Scientist: What catches my eye on this target, the DUF6894 family protein from Sphingopyxis, is a loop arginine with a glutamate right beside it. Here are the sequences.
Target: MSRFYFHCYGLGDVLEDIEGAVLADEAAARARAIVSLRDMMAGDVIKGLLDTRLAIEIIDERGRPVARIGCDEALRIMS
Starting nanobody: DVQLQASGGGSVQAGGSLRLSCVASQNIDDFSIMGWYRQVPGSQRERVALILSGKIFYAGSVEGRFTISRDNAKNSIYLQMNNLKPEDSAVYYCRAKGEGNYWGQGTQVTVSS

A model of the two together, with the target as the first chain:
């Protein structure tokens, strides 16, 4: 169990995750980031918006980058 | 224990430029977040510019006028402030976050009309 931080960015701005969340491991953190990114995009889509540059940067409790989760990892877009 | 030393503030007329510097006491590669914030008396600190794992973000009010940069060899970050406006007047703070969250001493920027 360790604390991970999920910083969200897009539209030229950053939403810093101040509190973080305690999770089992990196795999759990990646899974949570995918769900979170999907939730945020769903809310934007309801408003008629989709910014595919939206992403979550996962940072561990020592301040080290763990992963970056983007729309290409959270969605499959068909056209 | 990390120390951040900010410098480069001063007084300028509107339209002028200043360059702020922030020197860290250790290797800045240890920090996933580095940036500049500013505060006017009676208000909360606001983010001006941020580097998050190599990605750069600006507040909308300064985009196109301010540029954040880093020099790993000097353990420093900089804020180049161009086309300054009176509303840019504030105390500017540098910040570094890795395992801990560290703030530099403020440097006053005053822009007269």
């Amino acid at each position: 169990m360790s604390r991970f931080y999920f910083h969200c960015y897009g539209l030229g701005d950053v939403l810093e995750d101040i509190e973080g969340a305690v999770l089992a491991d990196e795999a759990a953190a990646r899974a949570r980031a995918i769900v979170s990114l999907r939730d945020m995009m769903a809310g934007d889509v309801i408003k008629g918006l989709l910014d595919t540059r939206l992403a979550i940067e996962i940072i561990d409790e020592r301040g080290r980058p763990v992963a970056r989760i983007g729309c290409d990892e959270a969605l499959r877009i068909m056209s | 224990d990390v120390q951040l030393q900010a410098s480069g503030g001063g007084s300028v007329q509107a339209g002028g430029s200043l360059r702020l510097s922030c020197v860290a006491s250790q290797n800045i590669d240890d920090f996933s977040i580095m940036g500049w914030y500013r505060q006017v008396p009676g208000s909360q600190r606001e983010r001006v510019a941020l580097i998050l794992s190599g990605k750069i973000f600006y507040a909308g009010s300064v985009e196109g006028r301010f540029t954040i940069s880093r020099d790993n060899a000097k353990n420093s970050i900089y804020l180049q402030m161009n086309n300054l406006k009176p509303e840019d007047s504030a105390v500017y703070y540098c910040r570094a976050k890795g395992e801990g969250n560290y703030w530099g001493q403020g440097t006053q920027v005053t822009v007269s009309s």
Scientist: That pair is Arg62 and Glu61 on the target. What meets them, and what surrounds them?

Colleague: The binder's Glu99, in CDR3, forms a salt bridge with Arg62. Nearby, the target offers greasy strand residues (His7, Tyr9, Ile59) and an acidic loop with Asp13, Val14 and Glu16. Binder Phe57 covers Tyr9 and Val14, while Arg47 and Arg95 answer the acids. Numbers simply count along each chain. Both the structures and the changes in binding come from a prediction model; nothing here is measured in a lab.

Scientist: The first mutant has two CDR1 swaps, Phe31Leu and Met34Thr. Neither old side chain holds a steady target contact. Is it correct to say that it outperforms the starting design in binding?

Colleague: Correct; it is predicted to outperform it by a wide margin, and becomes the running best. Leu31 now rests against the target's Gly63, while Thr34 still touches nothing steadily. Asp30 gains contact with Arg64, and Ser32 a backbone-to-backbone hydrogen bond with Gly63. Perhaps the smaller Leu31 lets the loop sit closer, but the two swaps aren't separated.

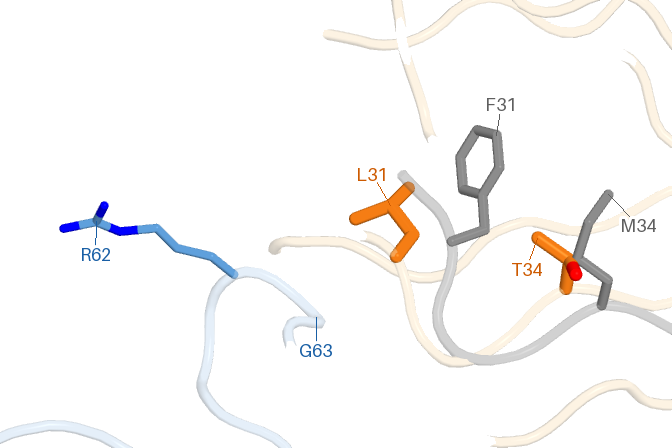
Phe31Leu and Met34Thr near target Arg62 and Gly63, with old side chains gray, new ones orange and target residues blue. Here and below, any dashes link polar atoms that lie close in one sampled model; only those that persist from model to model count as bonds in the text.

Scientist: Next, Ser32Met in CDR1 with Gly98His in CDR3. Ser32 lies against Ile59 and hydrogen-bonds to Gly63's backbone through both its side chain and its own backbone. Gly98 grazes Glu61, Arg62 and Gly63. What happens to binding?

Colleague: It likely goes down, and steeply, so the running best stays. The model finds no placement it trusts, which leaves no new contacts to read. Both new side chains are much bulkier, so crowding is a plausible cause, though either swap could be responsible.

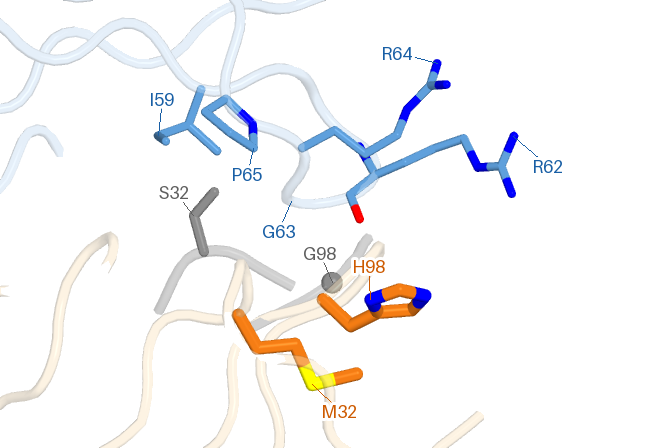
Ser32Met and Gly98His, with target Ile59, Arg62, Gly63, Arg64 and Pro65.

Scientist: Now a single swap in CDR2, Phe57His. Phe57 covers Tyr9, Gly12, Asp13 and Val14. I was wondering whether this makes a weaker binder.

Colleague: Yes, a much weaker one, by prediction, and it isn't kept. His57 still meets Tyr9 and Val14 but loses Gly12 and Asp13; Leu50 picks up Val14. Histidine keeps a flat ring but is more polar, which probably suits this greasy contact less well.

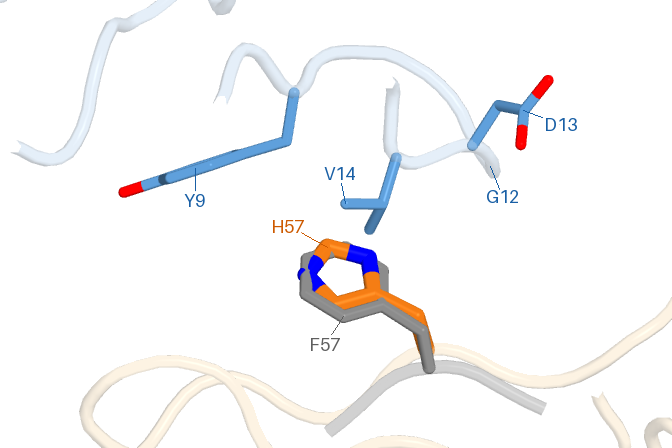
Phe57His, with target Tyr9, Gly12, Asp13 and Val14.

Scientist: The same position again: Phe57Leu, together with Arg95Lys in CDR3. Phe57 has the contacts I just listed, and Arg95 forms a salt bridge with Glu16. Does this mutant outperform the running best?

Colleague: Incorrect; it is expected to underperform badly, and the running best holds. Neither new side chain gets a reliable position. Leucine is greasy but has no ring, and lysine keeps the positive charge, so losing the aromatic face may matter. The pairing leaves that unproven.

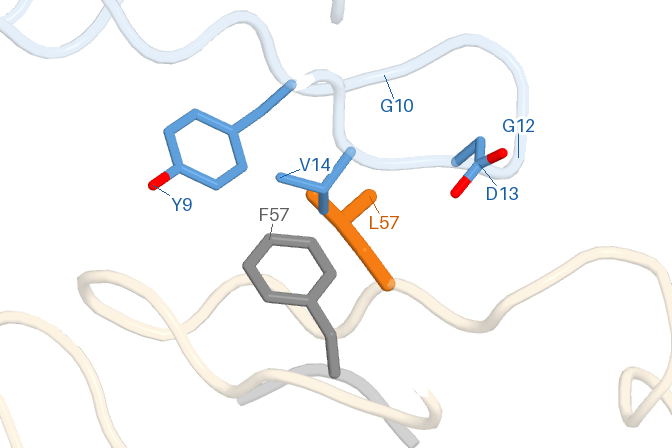
Phe57Leu, with target Tyr9, Gly10, Gly12, Asp13 and Val14.

Scientist: Then Phe57Gly with Gly98Leu. That strips the ring from the Tyr9 and Val14 patch and adds bulk where Gly98 only skims Glu61, Arg62 and Gly63. What happens to binding?

Colleague: It likely goes down, plainly though not drastically, so the swaps are dropped. Gly57 only brushes Asp13 and Val14, and Leu98 skims the same three residues as before. Leu50 gains Val14, but Leu31 loses Gly63, and so does Ser32's backbone hydrogen bond. Glycine has no side chain to cover the patch, a likely part of the loss.

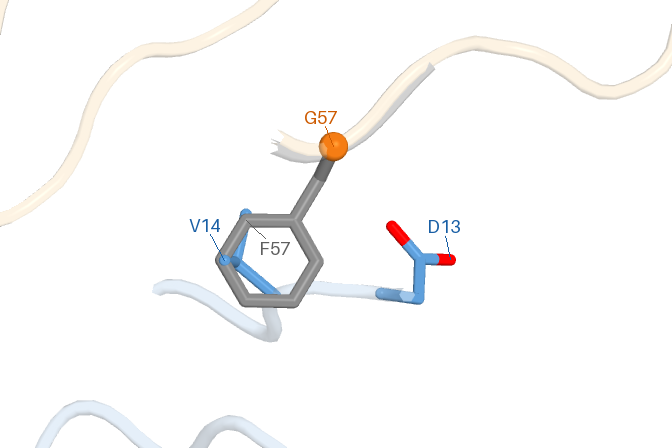
Phe57Gly, with the old binder laid onto the new pose and target Asp13 and Val14 shown.

Scientist: Asp30Met and Arg95Asn come next. Asp30 rests against Arg64, and Arg95 pairs with Glu16. Is this a weaker binder?

Colleague: Yes, far weaker in the predictions, and the running best is unchanged. Met30 still lies against Arg64, but Asn95 has no steady contact. Lys97 takes over a salt bridge to Glu16, Tyr37 hydrogen-bonds to it, and Ile33 reaches Ile59. Against that, Leu31 loses Gly63 and Ser32 loses Ile59. Both swaps remove a charge that could complement the target, which may be why the new contacts don't compensate.

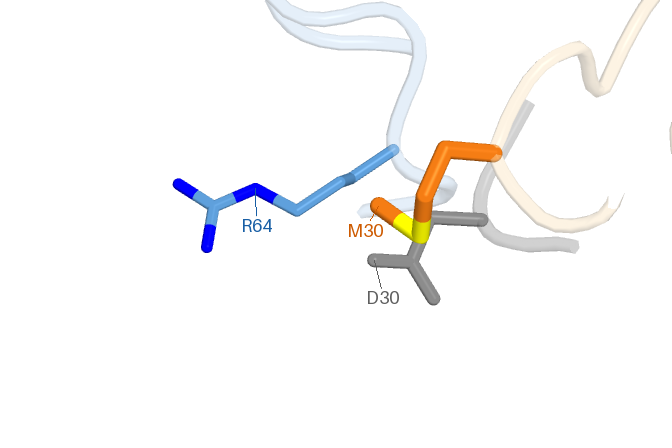
Asp30Met, with target Arg64.

Scientist: In CDR2, Ser53Arg joins Phe57Ile. Ser53 hydrogen-bonds to Glu57 of the target and sits against it; Phe57 still covers its patch. Is it correct that this mutant outperforms the running best?

Colleague: Incorrect; it is modelled as far worse, and nothing carries forward. No dependable position emerges for either residue. Arginine's charge could suit Glu57, but it is much larger than serine, and isoleucine again lacks a ring. The contacts can't say which swap hurts.

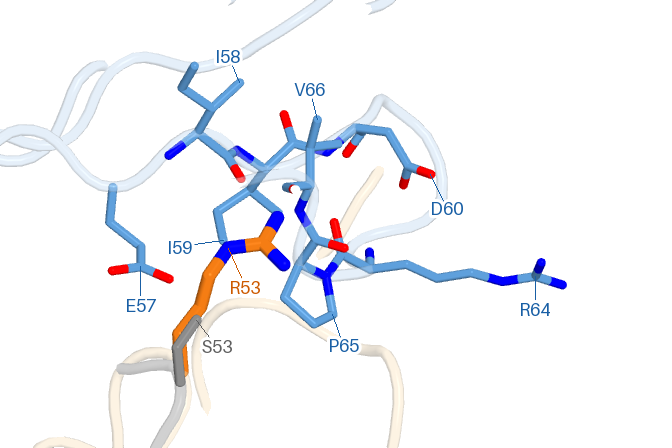
Ser53Arg, laid onto the earlier design's pose, with target Glu57, Ile58, Ile59, Asp60, Arg64, Pro65 and Val66.

Scientist: Back to the arginine and glutamate pair, with Glu99Arg alone. In the running best, Glu99 merely skims Glu61 and Arg62. What happens to binding when its charge is reversed?

Colleague: It likely goes up, by a clear step, and this mutant is the new running best. Arg99 forms a salt bridge with Glu61 and lies along Arg62, despite the like charge there. The gain probably comes from answering Glu61.

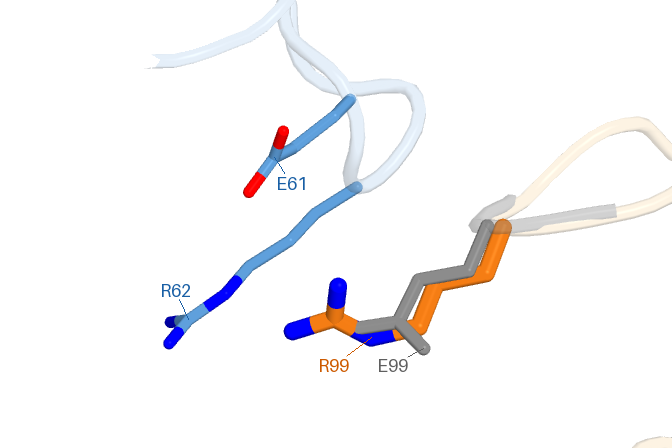
Glu99Arg, with target Glu61 and Arg62.

Scientist: Also in CDR3, Lys97Trp. Lys97 just grazes Tyr5 and Gly63. I wonder whether the swap weakens the binder.

Colleague: Yes, severely, by prediction, so Lys97 stays. Trp97 has no position the model trusts. Tryptophan is far bulkier and uncharged, and this spot may not have room for it.

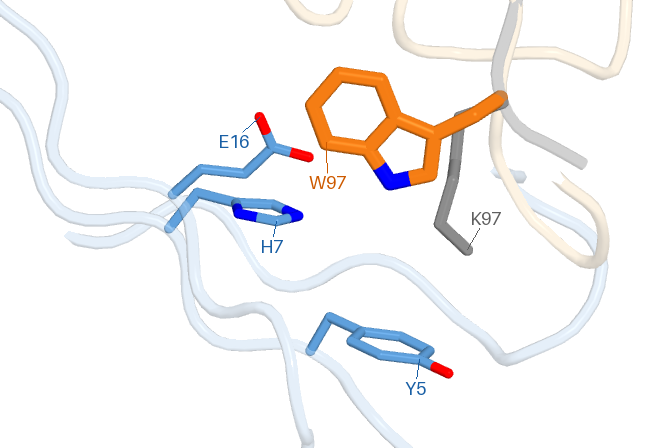
Lys97Trp, laid onto the earlier design's pose, with target Tyr5, His7 and Glu16.

Scientist: Ser32Pro with Lys55Arg. Ser32 has its Ile59 contact and both hydrogen bonds to Gly63; Lys55 rests on Tyr9, with its charge uncomfortably near Arg68. Does this pair outperform the running best?

Colleague: Incorrect; it is expected to fall far short and is set aside. Neither residue is placed with confidence. Proline stiffens the backbone, which could disturb the bond to Gly63, while arginine keeps the charge that faces Arg68. The blame can't be divided.

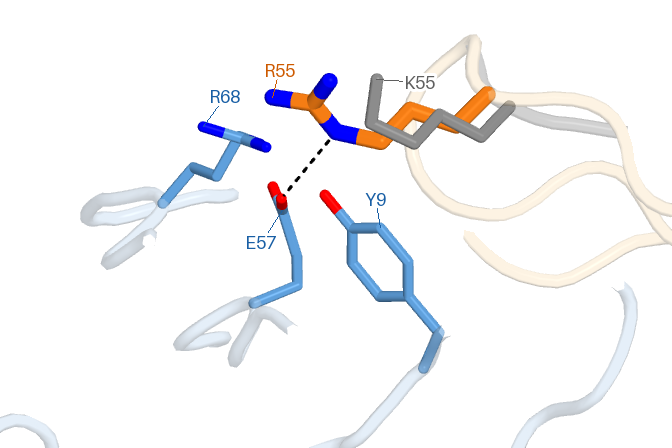
Lys55Arg, with target Tyr9, Glu57 and Arg68.

Scientist: Leu31Phe puts the original phenylalanine back, now beside Arg99. Leu31 rests on Gly63. What happens to binding?

Colleague: It likely goes down a long way, so Leu31 remains. Phe31 makes no steady contact, and Leu52 lets go of Ile59, although Arg99 gains a backbone-to-backbone hydrogen bond with Arg62. The larger ring seems to fit poorly beside Gly63.

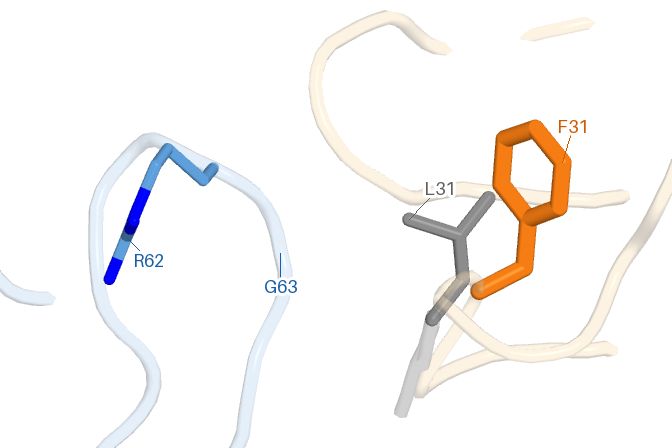
Leu31Phe, with target Arg62 and Gly63.

Scientist: Two conservative swaps now, Asp30Glu and Phe57Tyr. Asp30 now forms a salt bridge with Arg64 as well as resting on it, and Phe57 covers Tyr9 through Val14. Is the result a weaker binder?

Colleague: Yes, much weaker as modelled, and the running best stands. Neither position is resolved. Glutamate keeps the charge on a longer side chain; tyrosine keeps the ring but adds a polar hydroxyl, perhaps unwelcome against the patch. Either could be at fault.

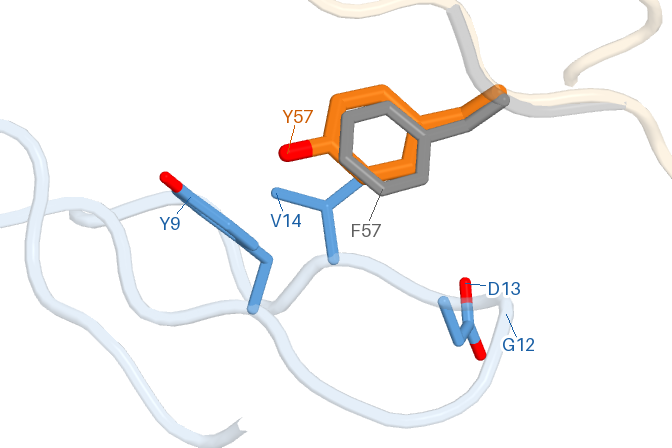
Phe57Tyr, laid onto the earlier design's pose, with target Tyr9, Gly12, Asp13 and Val14.

Scientist: Tyr58Arg with Arg99Leu. Tyr58 touches nothing steadily, while Arg99 has its Glu61 salt bridge and lies along Arg62. Does this mutant outperform the running best?

Colleague: Incorrect; a large drop is predicted, and Arg99 is retained. There is no trustworthy position for either new side chain. Leucine can't pair with Glu61, a likely cost, but Tyr58Arg may contribute too.

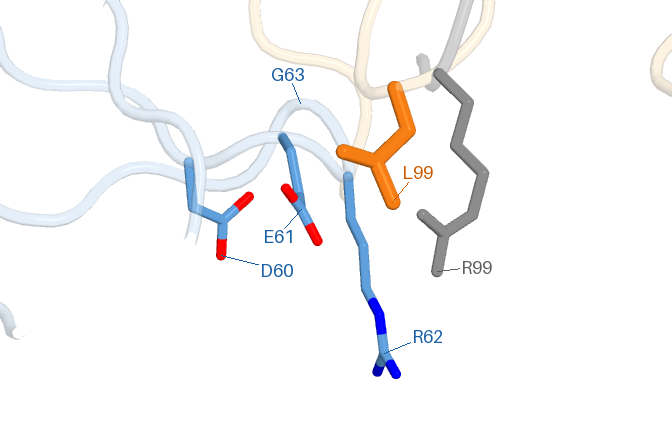
Arg99Leu, laid onto the earlier design's pose, with target Asp60, Glu61, Arg62 and Gly63.

Scientist: Leu31Phe returns, this time with Ile33Met. Leu31 sits on Gly63 and Ile33 on His7. What happens to binding?

Colleague: It likely goes down sharply, and neither swap is kept. The model can't settle either residue. Leu31Phe alone already costs a great deal, so this says little about methionine at 33.

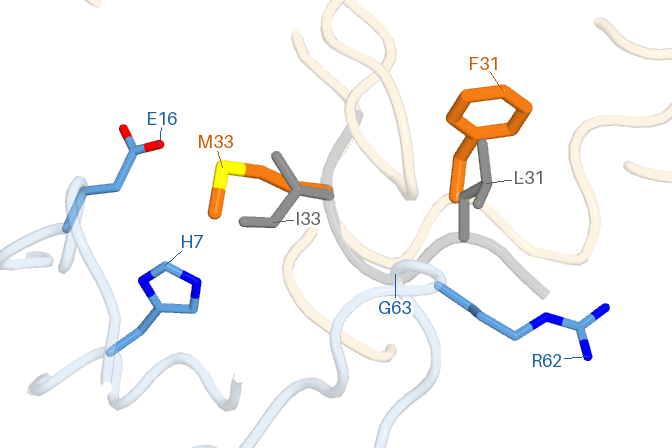
Ile33Met and Leu31Phe, with target His7, Glu16, Arg62 and Gly63.

Scientist: Leu50Tyr and Phe57His, both in CDR2. Leu50 only skims Val14; Phe57 is the main cover there. Does this make a weaker binder?

Colleague: Yes, far weaker, the model suggests, so both originals stay. Neither replacement is placed reliably. Phe57His is already costly alone, so Leu50Tyr can't be judged from this mutant.

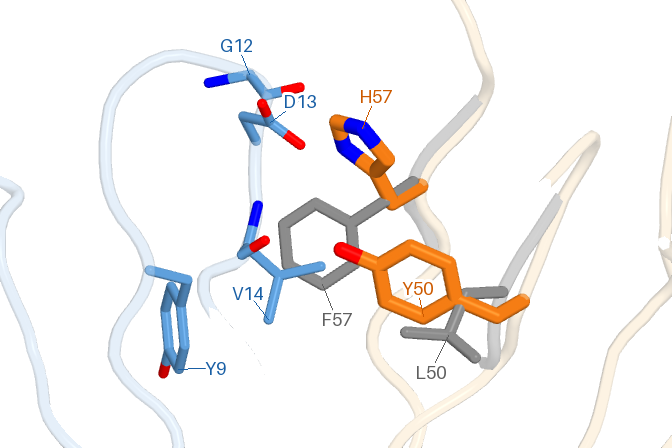
Phe57His and Leu50Tyr, laid onto the earlier design's pose, with target Tyr9, Gly12, Asp13 and Val14.

Scientist: Asp30Arg, alone. It replaces the acid that pairs with Arg64. Does it outperform the running best?

Colleague: Incorrect; it is predicted to do far worse, and Asp30 remains. Arg30 has no confident position. Placing a positive charge near Arg64 likely swaps attraction for repulsion.

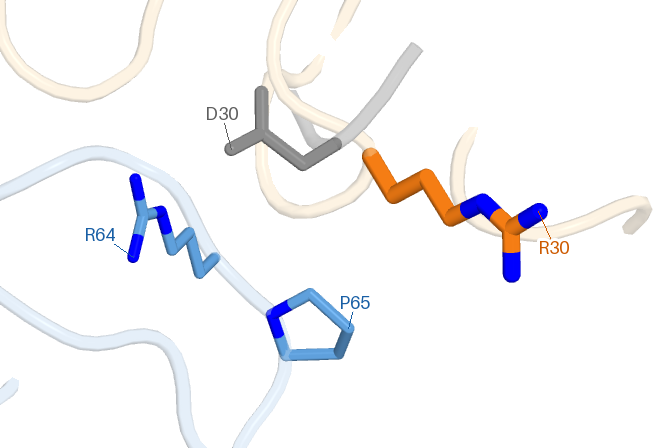
Asp30Arg, laid onto the earlier design's pose, with target Arg64 and Pro65.

Scientist: Ser32Gly with Gly100Asp. Ser32 has its Ile59 contact and two hydrogen bonds to Gly63; Gly100 touches nothing steadily. What happens to binding?

Colleague: It likely goes up, clearly, and this becomes the running best. Gly32 keeps the backbone bond to Gly63 but gives up the side-chain one. Ile33 takes up Ile59 as Leu52 leaves it, Arg47 adds a salt bridge to Glu16, and Leu50 settles on Val14. Asp100 makes no steady contact. The small glycine may let the loop adjust, but the two swaps come together.

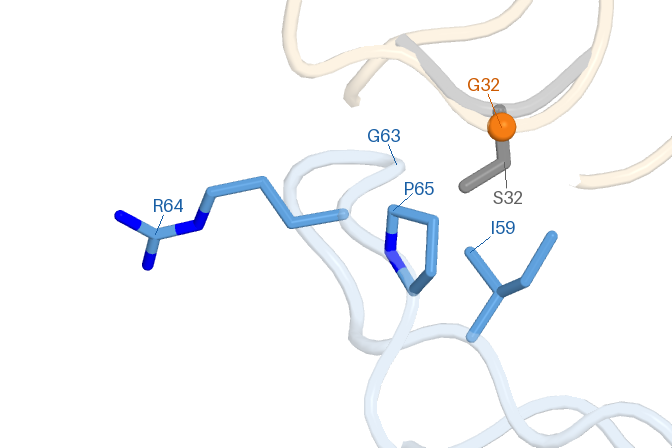
Ser32Gly, with target Ile59, Gly63, Arg64 and Pro65.

Scientist: So where does that leave the overall best?

Colleague: It is this last mutant, with Leu31, Gly32, Thr34, Arg99 and Asp100, predicted to be far better than the start.
Final design: DVQLQASGGGSVQAGGSLRLSCVASQNIDDLGITGWYRQVPGSQRERVALILSGKIFYAGSVEGRFTISRDNAKNSIYLQMNNLKPEDSAVYYCRAKGRDNYWGQGTQVTVSS

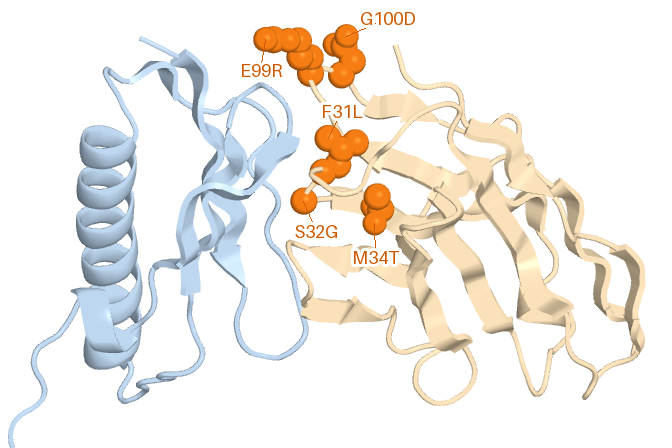
The whole final complex, with target pale blue, binder pale orange and the side chains that differ from the start as orange spheres.

Scientist: What does this target want from a binder, then?

Colleague: The predictions favor phenylalanine at 57, a flat, nonpolar ring over Tyr9, Gly12, Asp13 and Val14. Every replacement tried loses, though only histidine is tested alone. They favor leucine over phenylalanine at 31, beside Gly63, and a small residue at 32 that keeps the backbone bond there; methionine and proline fail, but only in pairs.

Charge should mirror the target. Arginine at 99 suits Glu61, and aspartate at 30 suits Arg64, where arginine alone does badly. Arg47 and Arg95 answer Asp13 and Glu16; Arg47 is never varied, and Arg95 only in pairs. Ser53 on Glu57, Lys55 on Tyr9, and the greasy Ile33, Leu50 and Leu52 look worth keeping, on contacts more than clean tests.

What to avoid is bulk near Gly63, such as tryptophan at 97, and like charge facing Arg64. Whether any of these designs truly binds remains unknown.